An exposed tyrosine in a loop gives this site its character: a broad aromatic face, with a lysine beside it in sequence and the hydrophobic side chains of a strand close by. Around it the surface is mixed. Acidic and basic residues line the neighbouring helices, and a lysine-glycine-tyrosine loop offers exposed backbone. The target is a DUF3870 domain-containing protein from Bacillota, and the binder is a nanobody.

Target sequence: MKTLIVAGHARLPGGMAAKSLYETITITAEVDRKYGVIIEASCTLATEHARTYFSSLLKGYSLQDGLEEPLEEIRTRYLGKAGNALESALKDLYKQYQQVNS

Starting nanobody sequence: QVQLVESGGGLVQAGDSLRLSCAASGRISRIHLYGWFRQAPGKERERVASIITRGGETDYADSVKGRFTISRDNAKRTLYLQMNTLKPEDTAVYYCAAGILYEFDYWGQGTQVTVSS

In silico complex, binder last:
Amino acid sequence: MKTLIVAGHARLPGGMAAKSLYETITITAEVDRKYGVIIEASCTLATEHARTYFSSLLKGYSLQDGLEEPLEEIRTRYLGKAGNALESALKDLYKQYQQVNS
Amino acid sequence: QVQLVESGGGLVQAGDSLRLSCAASGRISRIHLYGWFRQAPGKERERVASIITRGGETDYADSVKGRFTISRDNAKRTLYLQMNTLKPEDTAVYYCAAGILYEFDYWGQGTQVTVSS
């Protein structure tokens, strides 16, 4: 199975711990080439627990189906201050995915 | 977050057919793989059949090829196992399973199938 990495970025809100180390939040997703299914994901949240949990929210979704359900997972399951930035970064990631596959 | 409930098991005679159903509920849109497993007393659980949600590719254990057919109905969120030409060796508890990626993460409670000679 062949995979590729897609990345997206967004600005972090002021005053957050992640912002003190980074100015942007980054999401990376490893997706299979044929169906766009997210095999693994990560992000620049400050704790490994948060990064691991974030990956668990996205695994299995296909970028070919759009972002409605992945965004809902973030909204309902991640209640940290970086939530809006994660959503924006995922939307940016999707735009990059669409450019590569169009 | 995914629930699976099997039905359709029972007692049949060798040569009969039986269709198992599995109702899936919850957040099933991220499920990549569905399967049927079985476990006879004193034996390890074995995969009987599987189907990939995208593309519909199927795979079968050698012992059931040509006799069993896995299928799904997305509108009804139901997985089926059509079992034809049943043999006493097919006697087992049959489990519906679902996986997000390459492993089966969710399991039903199982349904008994007994095939008498």

Both chains are numbered sequentially, so the nanobody numbers do not follow an antibody scheme. The tyrosine is the target's Y35; V37 and I39 are on the nearby strand, E69, E73 and R77 on a helix, and K59, G60 and Y61 in the loop. Every structure and every verdict on binding here is computed, not measured in the laboratory, and whether any of these designs really binds is unknown. Each design changes the best one so far, called the reference.

The first design is R54->E + I100->V + Y102->W. In the starting nanobody, R54 in CDR2 lies against the target's Y35 and forms a salt bridge with its D65. In CDR3, I100 packs on K59 and Y102 on M1 and I39. The group is predicted to destabilize the complex by a wide margin, so the reference is unchanged. The model gives no reliable placement for the new side chains. A likely contributor is R54->E, which puts a negative charge where a positive one pairs with D65, but the three replacements are not separated.

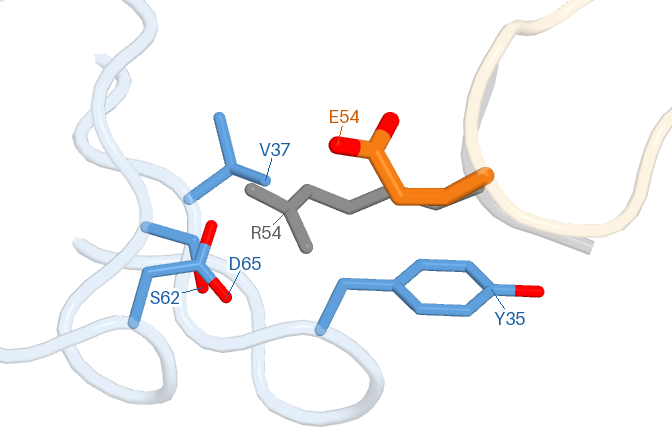
Close-up of R54->E near the target's Y35, V37, S62 and D65, with the old side chain gray, the new one orange and target residues blue. These views use one predicted model apiece and draw its polar contacts as dashes; only those that persist from model to model count as bonds in the text.

Next comes L101->Y, alone. L101 is a CDR3 residue whose aliphatic side chain packs on the target's I39 and K59. The predicted effect is negative, and the reference stays. The new contacts cannot be read with confidence. Perhaps a larger ring with a polar hydroxyl fits this spot less well than a compact aliphatic group.

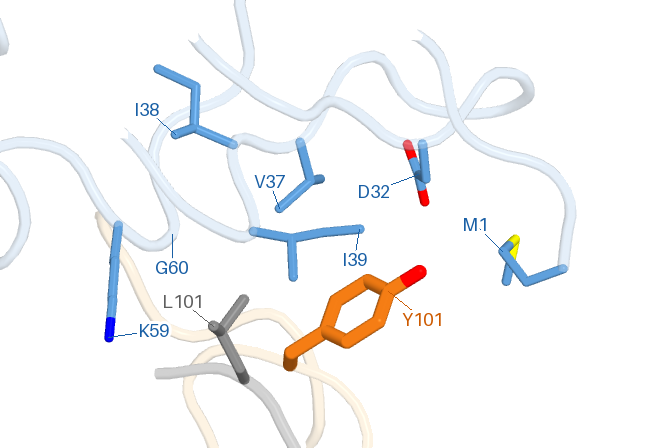
Close-up of L101->Y with the target's D32, V37, I39, K59 and G60 among the residues drawn.

In CDR1, S29 is small and makes a hydrogen bond to the target's E69. The design S29->Y replaces it with a large aromatic residue. This one is predicted to destabilize the complex strongly, and it is not carried forward. Where the tyrosine goes is uncertain; losing the short serine's bond to E69 may be part of the cost.

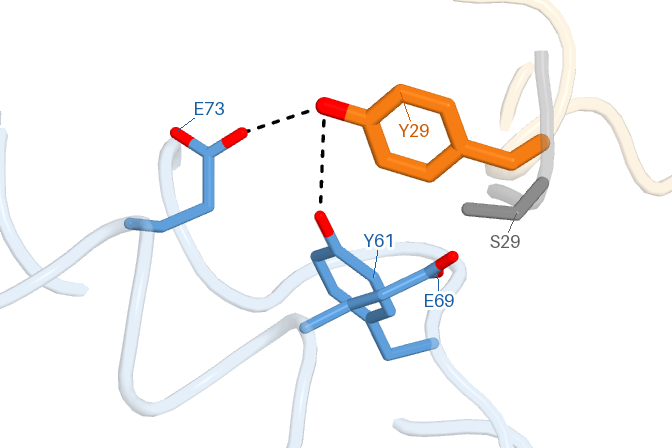
Close-up of S29->Y beside the target's Y61, E69 and E73.

Another single replacement in CDR1 is R30->H. The arginine reaches the backbone of the target's S56 and K59 with hydrogen bonds and packs on G60 and Y61. With histidine, the complex is predicted to be less stable, and the reference keeps R30. No dependable set of new contacts emerges. Histidine is shorter and mostly uncharged at neutral pH, so it probably replaces the arginine's reach poorly.

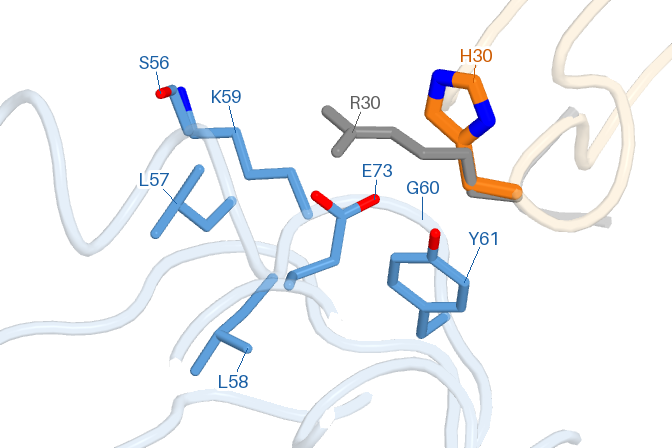
Close-up of R30->H near the target's S56, K59, G60 and Y61.

The same histidine returns in R27->N + S29->L + R30->H. Here R27 packs on the target's E73 and forms a salt bridge with it, though R77, also positive, is close. S29 bonds to E69, and R30 holds the S56 and K59 backbone. The predicted effect is negative and large, leaving the reference as it was. The new side chains have no trustworthy position. The group removes two positive charges from a partly acidic surface, which likely hurts, but the share of each replacement is unknown.

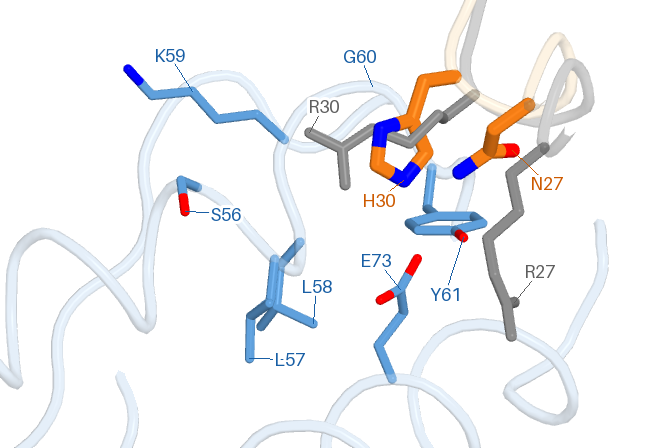
Close-up of R30->H and R27->N with the target's S56, K59, G60, Y61 and E73 among the residues drawn.

S29->Y + R54->Y + G55->S changes CDR1 and CDR2 together. S29 bonds to E69, R54 packs on Y35 and pairs with D65, and G55 only grazes Y35. The predicted effect is neutral, with no clear gain or loss, so the reference stays. Now Y29 has a modelled position: it hydrogen-bonds to the target's Y61 and E73 and packs on Y61 and E69. Y54 packs on Y35 and V37, and S55 on Y35. The unchanged H32 gains packing on G60 and a hydrogen bond to its backbone, while Y102 loses M1. The new aromatic contacts may offset the lost salt bridge.

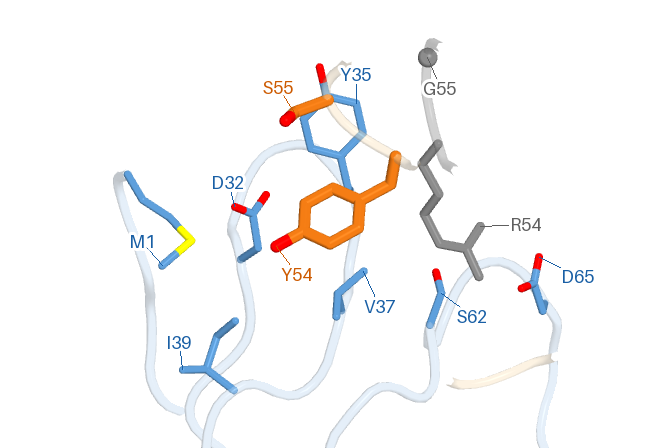
Close-up of R54->Y and G55->S near the target's Y35, V37 and D65, among other residues.

The next design, R54->K + L101->F + Y102->D, keeps a positive charge in CDR2 but alters the tip of CDR3. R54 touches Y35 and D65, L101 packs on I39 and K59, and Y102 covers M1 and I39. As a group, these replacements are predicted to destabilize the complex, and none is kept. Their contacts remain unresolved. An aspartate facing the hydrophobic M1 and I39 is a plausible problem, though the design cannot single it out.

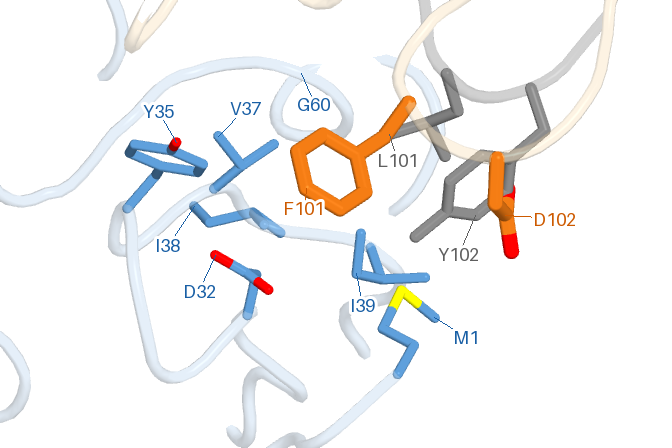
Close-up of L101->F and Y102->D with the target's M1, D32, V37 and I39 among the residues drawn.

R54->L + I100->P + L101->I works on the same two loops with uncharged side chains. The old contacts are those of R54 with Y35 and D65, I100 with K59, and L101 with I39 and K59. The group is predicted to stabilize the complex, and all three replacements enter the reference. L54 still packs on Y35 and P100 on K59, while I101 now packs on V37. Elsewhere H32 packs on V37 and bonds to the backbone of G60, I52 reaches Y35, and Y102 gives up M1. More hydrophobic contact around Y35 and V37 may outweigh the lost D65 salt bridge; credit belongs to the group.

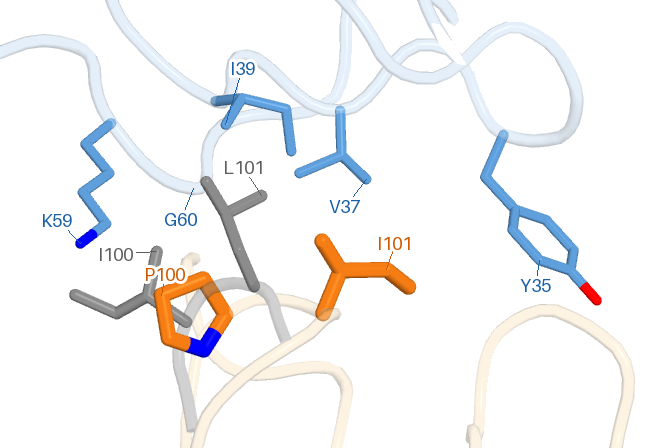
Close-up of L101->I and I100->P near the target's Y35, V37, I39, K59 and G60, with the old binder laid onto the new pose.

From this new reference, S29->K + L54->Y + E57->Y is tried. S29 now lies only loosely against Y61 and E69, L54 packs on Y35, and E57 in CDR2 forms a salt bridge with the target's K34. The prediction is strongly destabilizing, and the reference holds. The replacements' own contacts are not settled. Tyrosine at 57 cannot supply the negative charge that pairs with K34, one likely cost among three changes.

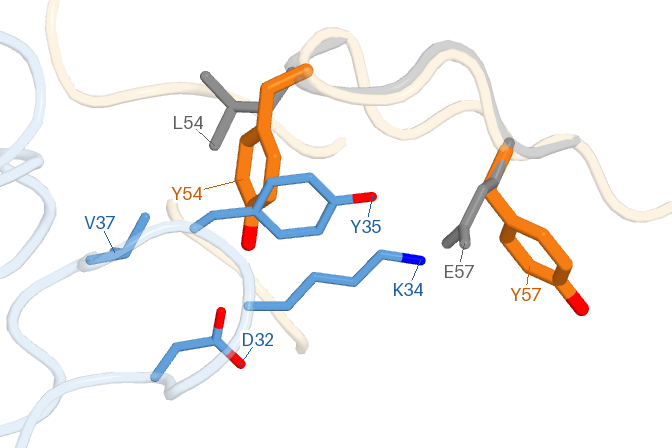
Close-up of L54->Y and E57->Y near the target's D32, K34, Y35 and V37, with the variant laid onto the earlier design's pose.

CDR3 changes again in S29->R + Y102->E + D105->Y. In the reference, Y102 packs on the target's T3, D32 and I39 and hydrogen-bonds to D32; D105 forms a salt bridge with K59, and S29 has slight contact with Y61 and E69. A large negative effect is predicted, so nothing is carried forward. No clear binding arrangement appears for the three. Glutamate at 102 would bring a negative charge toward the negative D32, a likely but unproven contributor.

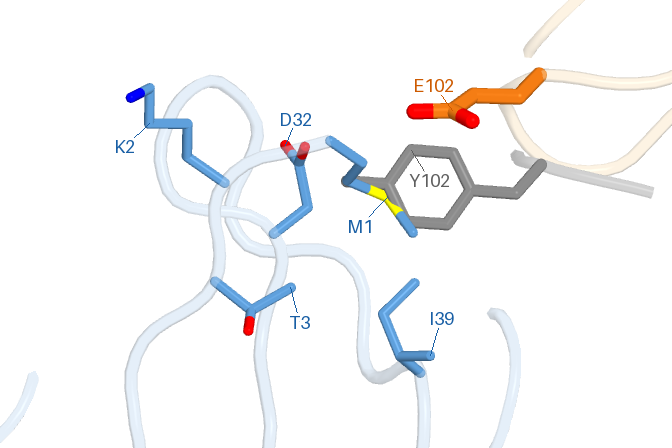
Close-up of Y102->E with the target's M1, K2, T3, D32 and I39.

I52->Q is a lone replacement in CDR2, exchanging an aliphatic residue that packs on the target's Y35 for a polar one. It is predicted to stabilize the complex, and Q52 joins the reference. The glutamine has only marginal contact with Y35. I101 gains packing on D32, while R30 loses a hydrogen bond to the backbone of L57. These contacts do not plainly explain the gain.

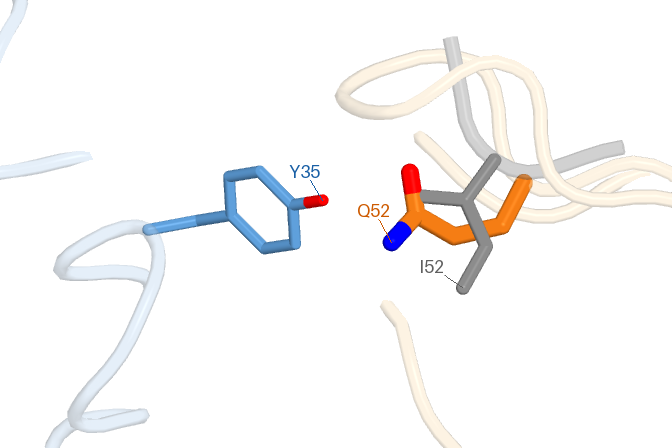
Close-up of I52->Q beside the target's Y35.

With Q52 in place, the design R27->Y + S29->L + Q52->E returns to CDR1. R27 has its salt bridge with E73 and the like-charged R77 nearby, S29 again bonds to E69, and Q52 skims Y35. The complex is predicted to be much less stable, and the reference does not move. Y27 packs on and hydrogen-bonds to Y61, L29 packs on Y61 and E69, E52 still barely meets Y35, and R30 regains its bond to the L57 backbone. The new packing comes without the old polar links to E69 and E73, which may explain part of the loss.

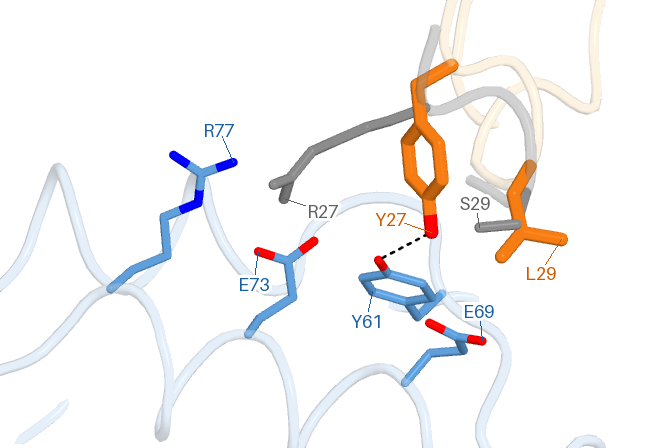
Close-up of R27->Y and S29->L near the target's Y61, E69, E73 and R77.

R30->W + H32->V + I101->N touches three contact positions at once. R30 bonds to the S56 and K59 backbone and packs on G60 and Y61; H32 packs on V37 and bonds to the G60 backbone; I101 packs on D32 and V37. The predicted effect is negative and large, and the reference is retained. The new interface is not defined well enough to describe. Neither tryptophan nor valine carries the charge or polar group it replaces in kind, so lost backbone bonding is a reasonable suspicion.

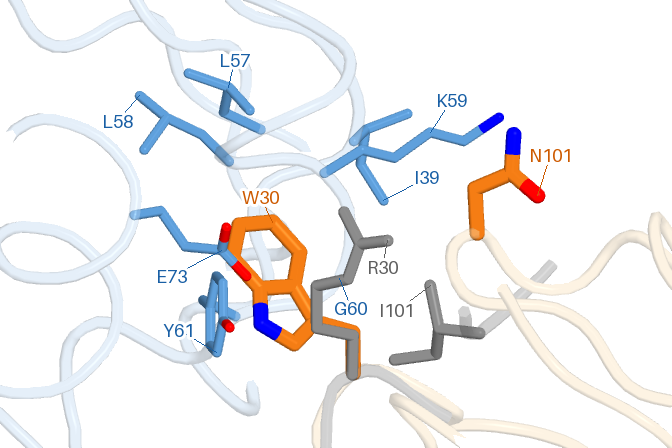
Close-up of R30->W and I101->N with the target's I39, K59, G60 and Y61 among the residues drawn, the variant laid onto the earlier design's pose.

E57->S tests one CDR2 position alone. The glutamate forms a salt bridge with the target's K34. Its removal is predicted to destabilize the complex, so E57 stays in the reference. S57 makes no lasting contact with the target. Loss of the opposite charge facing K34 is the likely reason.

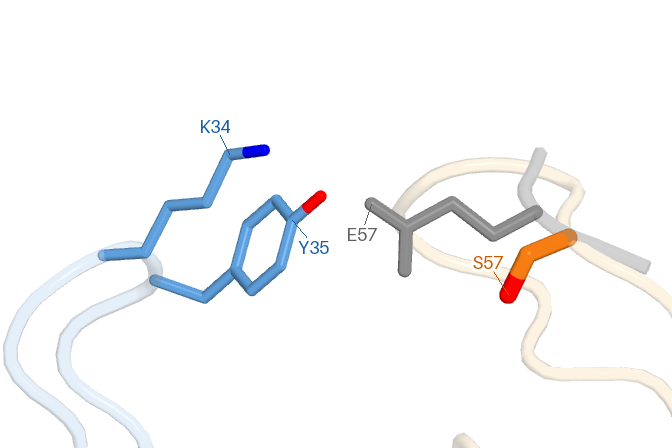
Close-up of E57->S near the target's K34 and Y35.

R27->K + R30->K + D105->S exchanges two arginines for lysines and removes an acid. R27 pairs with E73 near R77, R30 bonds to the S56 and K59 backbone and packs on G60 and Y61, and D105 pairs with K59. The group's predicted effect is positive, and all three become part of the reference. K27 only brushes Y61, E69 and E73. K30 bonds to the backbone of S56 and L57 and keeps its packing on G60 and Y61, while S105 has no stable partner. Positive charge is retained at 27 and 30, but the contacts do not show where the gain comes from.

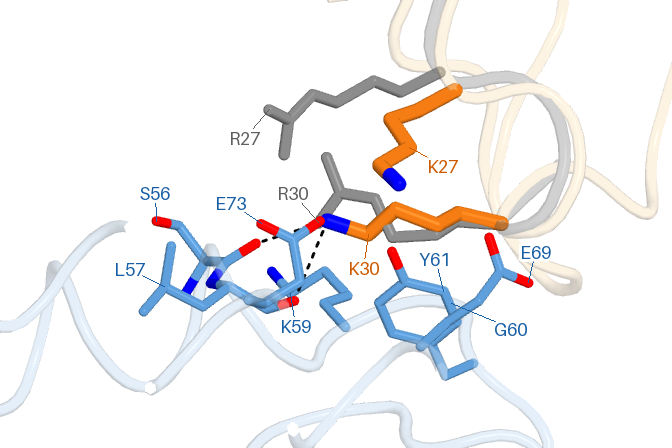
Close-up of R30->K and R27->K with the target's S56, L57, G60, Y61, E69 and E73 among the residues drawn.

One of those lysines is reversed in K27->R + G55->R + E103->I. K27 has light contact with Y61, E69 and E73, G55 with Y35, and E103 with K59. This combination is predicted to destabilize the complex severely; the reference keeps K27, G55 and E103. R27 recovers the E73 salt bridge beside R77, R55 packs on K34 and Y35, and I103 finds no steady partner. S29 gains Y61 and K30 gains K59, but P100 loses K59 and Y102 loses its packing on D32 and I39. That weakened CDR3 packing may account for some of the drop.

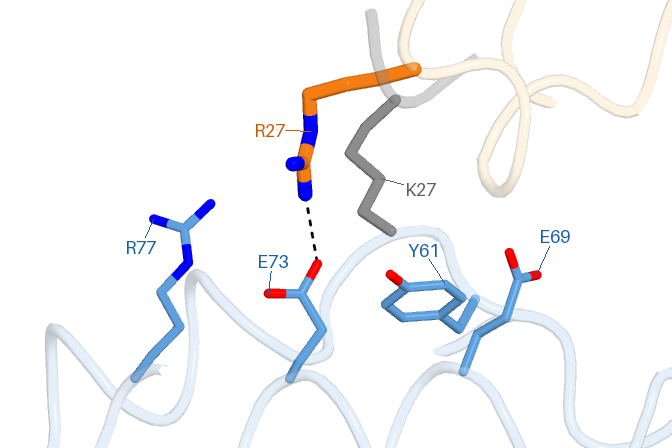
Close-up of K27->R near the target's Y61, E69, E73 and R77.

Q52->M + L54->W + P100->E follows. Q52 is at the margin of Y35, L54 packs on it, and P100 packs on K59. Stability is predicted to fall sharply, and the reference remains. The modelled placement is too uncertain to assign contacts. Glutamate near K59 is not an obvious charge clash, so the cause stays open.

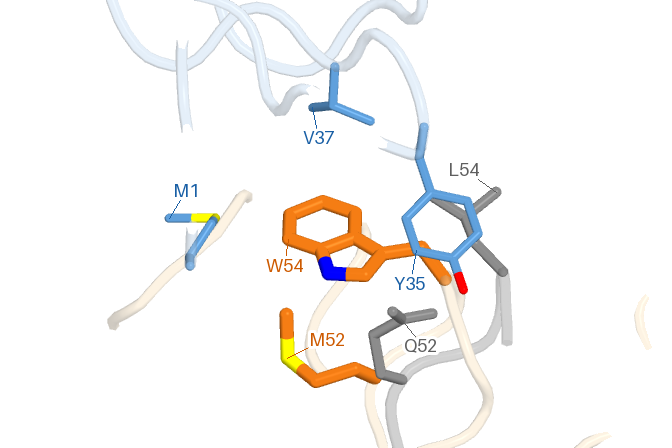
Close-up of L54->W and Q52->M near the target's M1, Y35 and V37.

In K27->F + K30->R + Y102->L, K27 starts with loose contact to Y61, E69 and E73. K30 bonds to the S56 and L57 backbone and packs on G60 and Y61; Y102 packs on T3, D32 and I39 and bonds to D32. The predicted effect is strongly negative, so the reference is unchanged. F27 packs on Y61 and E69, and R30 bonds to the S56 and K59 backbone while still packing on G60 and Y61. L102 keeps only I39. H32 gains G60, L54 gains V37 and a hydrogen bond from its own backbone to Y35, and I101 loses D32. Leucine cannot make the side-chain hydrogen bond to D32, a probable part of the loss.

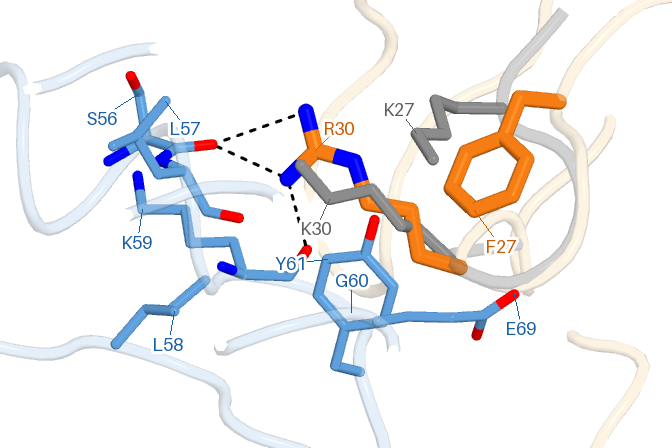
Close-up of K30->R and K27->F with the target's S56, K59, G60, Y61 and E69 among the residues drawn.

H32->L is a single replacement in CDR1. The histidine packs on the target's V37 and bonds to the backbone of G60. The change is predicted to destabilize the complex greatly, and H32 stays. The leucine's contacts are not reliably modelled. It could suit V37, but it cannot hydrogen-bond to G60, which probably matters here.

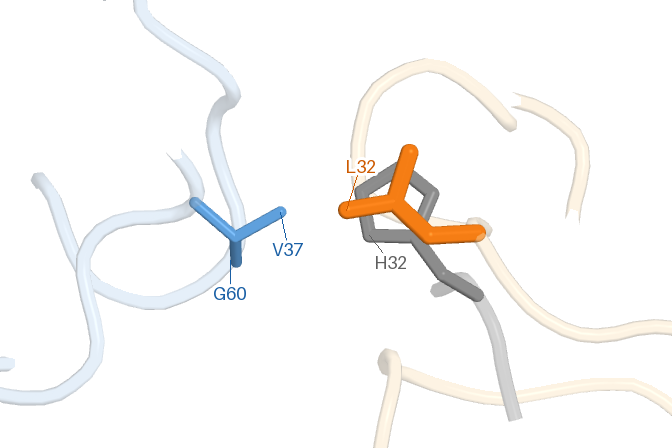
Close-up of H32->L beside the target's V37 and G60.

The best design overall is therefore the reference that gained K27, K30 and S105, on top of Q52, L54, P100 and I101. Against the starting nanobody, it is predicted to stabilize the complex by a large margin.

Final nanobody sequence: QVQLVESGGGLVQAGDSLRLSCAASGKISKIHLYGWFRQAPGKERERVASIQTLGGETDYADSVKGRFTISRDNAKRTLYLQMNTLKPEDTAVYYCAAGPIYEFSYWGQGTQVTVSS

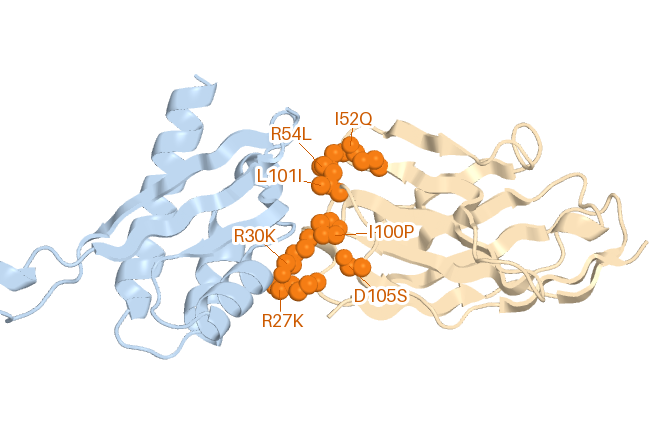
The whole final complex, with the target pale blue, the binder pale orange and the side chains that differ from the start shown as orange spheres.

What this target wants, as far as the predictions go, is a binder that mixes compact hydrophobic contacts with a few well-placed polar ones. The clearest evidence comes from single replacements. At 32 they favor histidine, which touches V37 and bonds to the G60 backbone, over leucine. At 57 they favor an acid opposite K34. At 30 a long, positively charged side chain suits the S56-to-Y61 stretch; histidine does worse, while arginine and lysine both serve in good references. At 52 glutamine is preferred to isoleucine, for reasons the contacts leave open.

In CDR3, the predictions favor a compact aliphatic residue at 101, near V37 and D32: tyrosine alone is unfavorable, and isoleucine arrives in a favorable group. Tyrosine at 102 combines packing on T3 and I39 with a hydrogen bond to D32. Acids and leucine there appear only in unfavorable groups, so their individual costs are unproven. Proline at 100 is part of a successful group, as is serine at 105, which suggests that the D105 salt bridge with K59 is dispensable in that setting.

Around Y35, leucine at 54 is a sensible choice, but its benefit is not isolated, and tyrosine there has mixed results in groups. A negative charge near D65 is best avoided. Near E69 and E73, serine at 29 and a positive residue at 27 are the safer choices. Tyrosine at 29 is strongly unfavorable alone yet tolerated in one group, and lysine at 27 has not been tested apart from its companions. The broader lesson is to protect the contacts at 30, 32, 57 and 102 first, and not to assume that an added salt bridge or a larger ring will improve the predicted complex.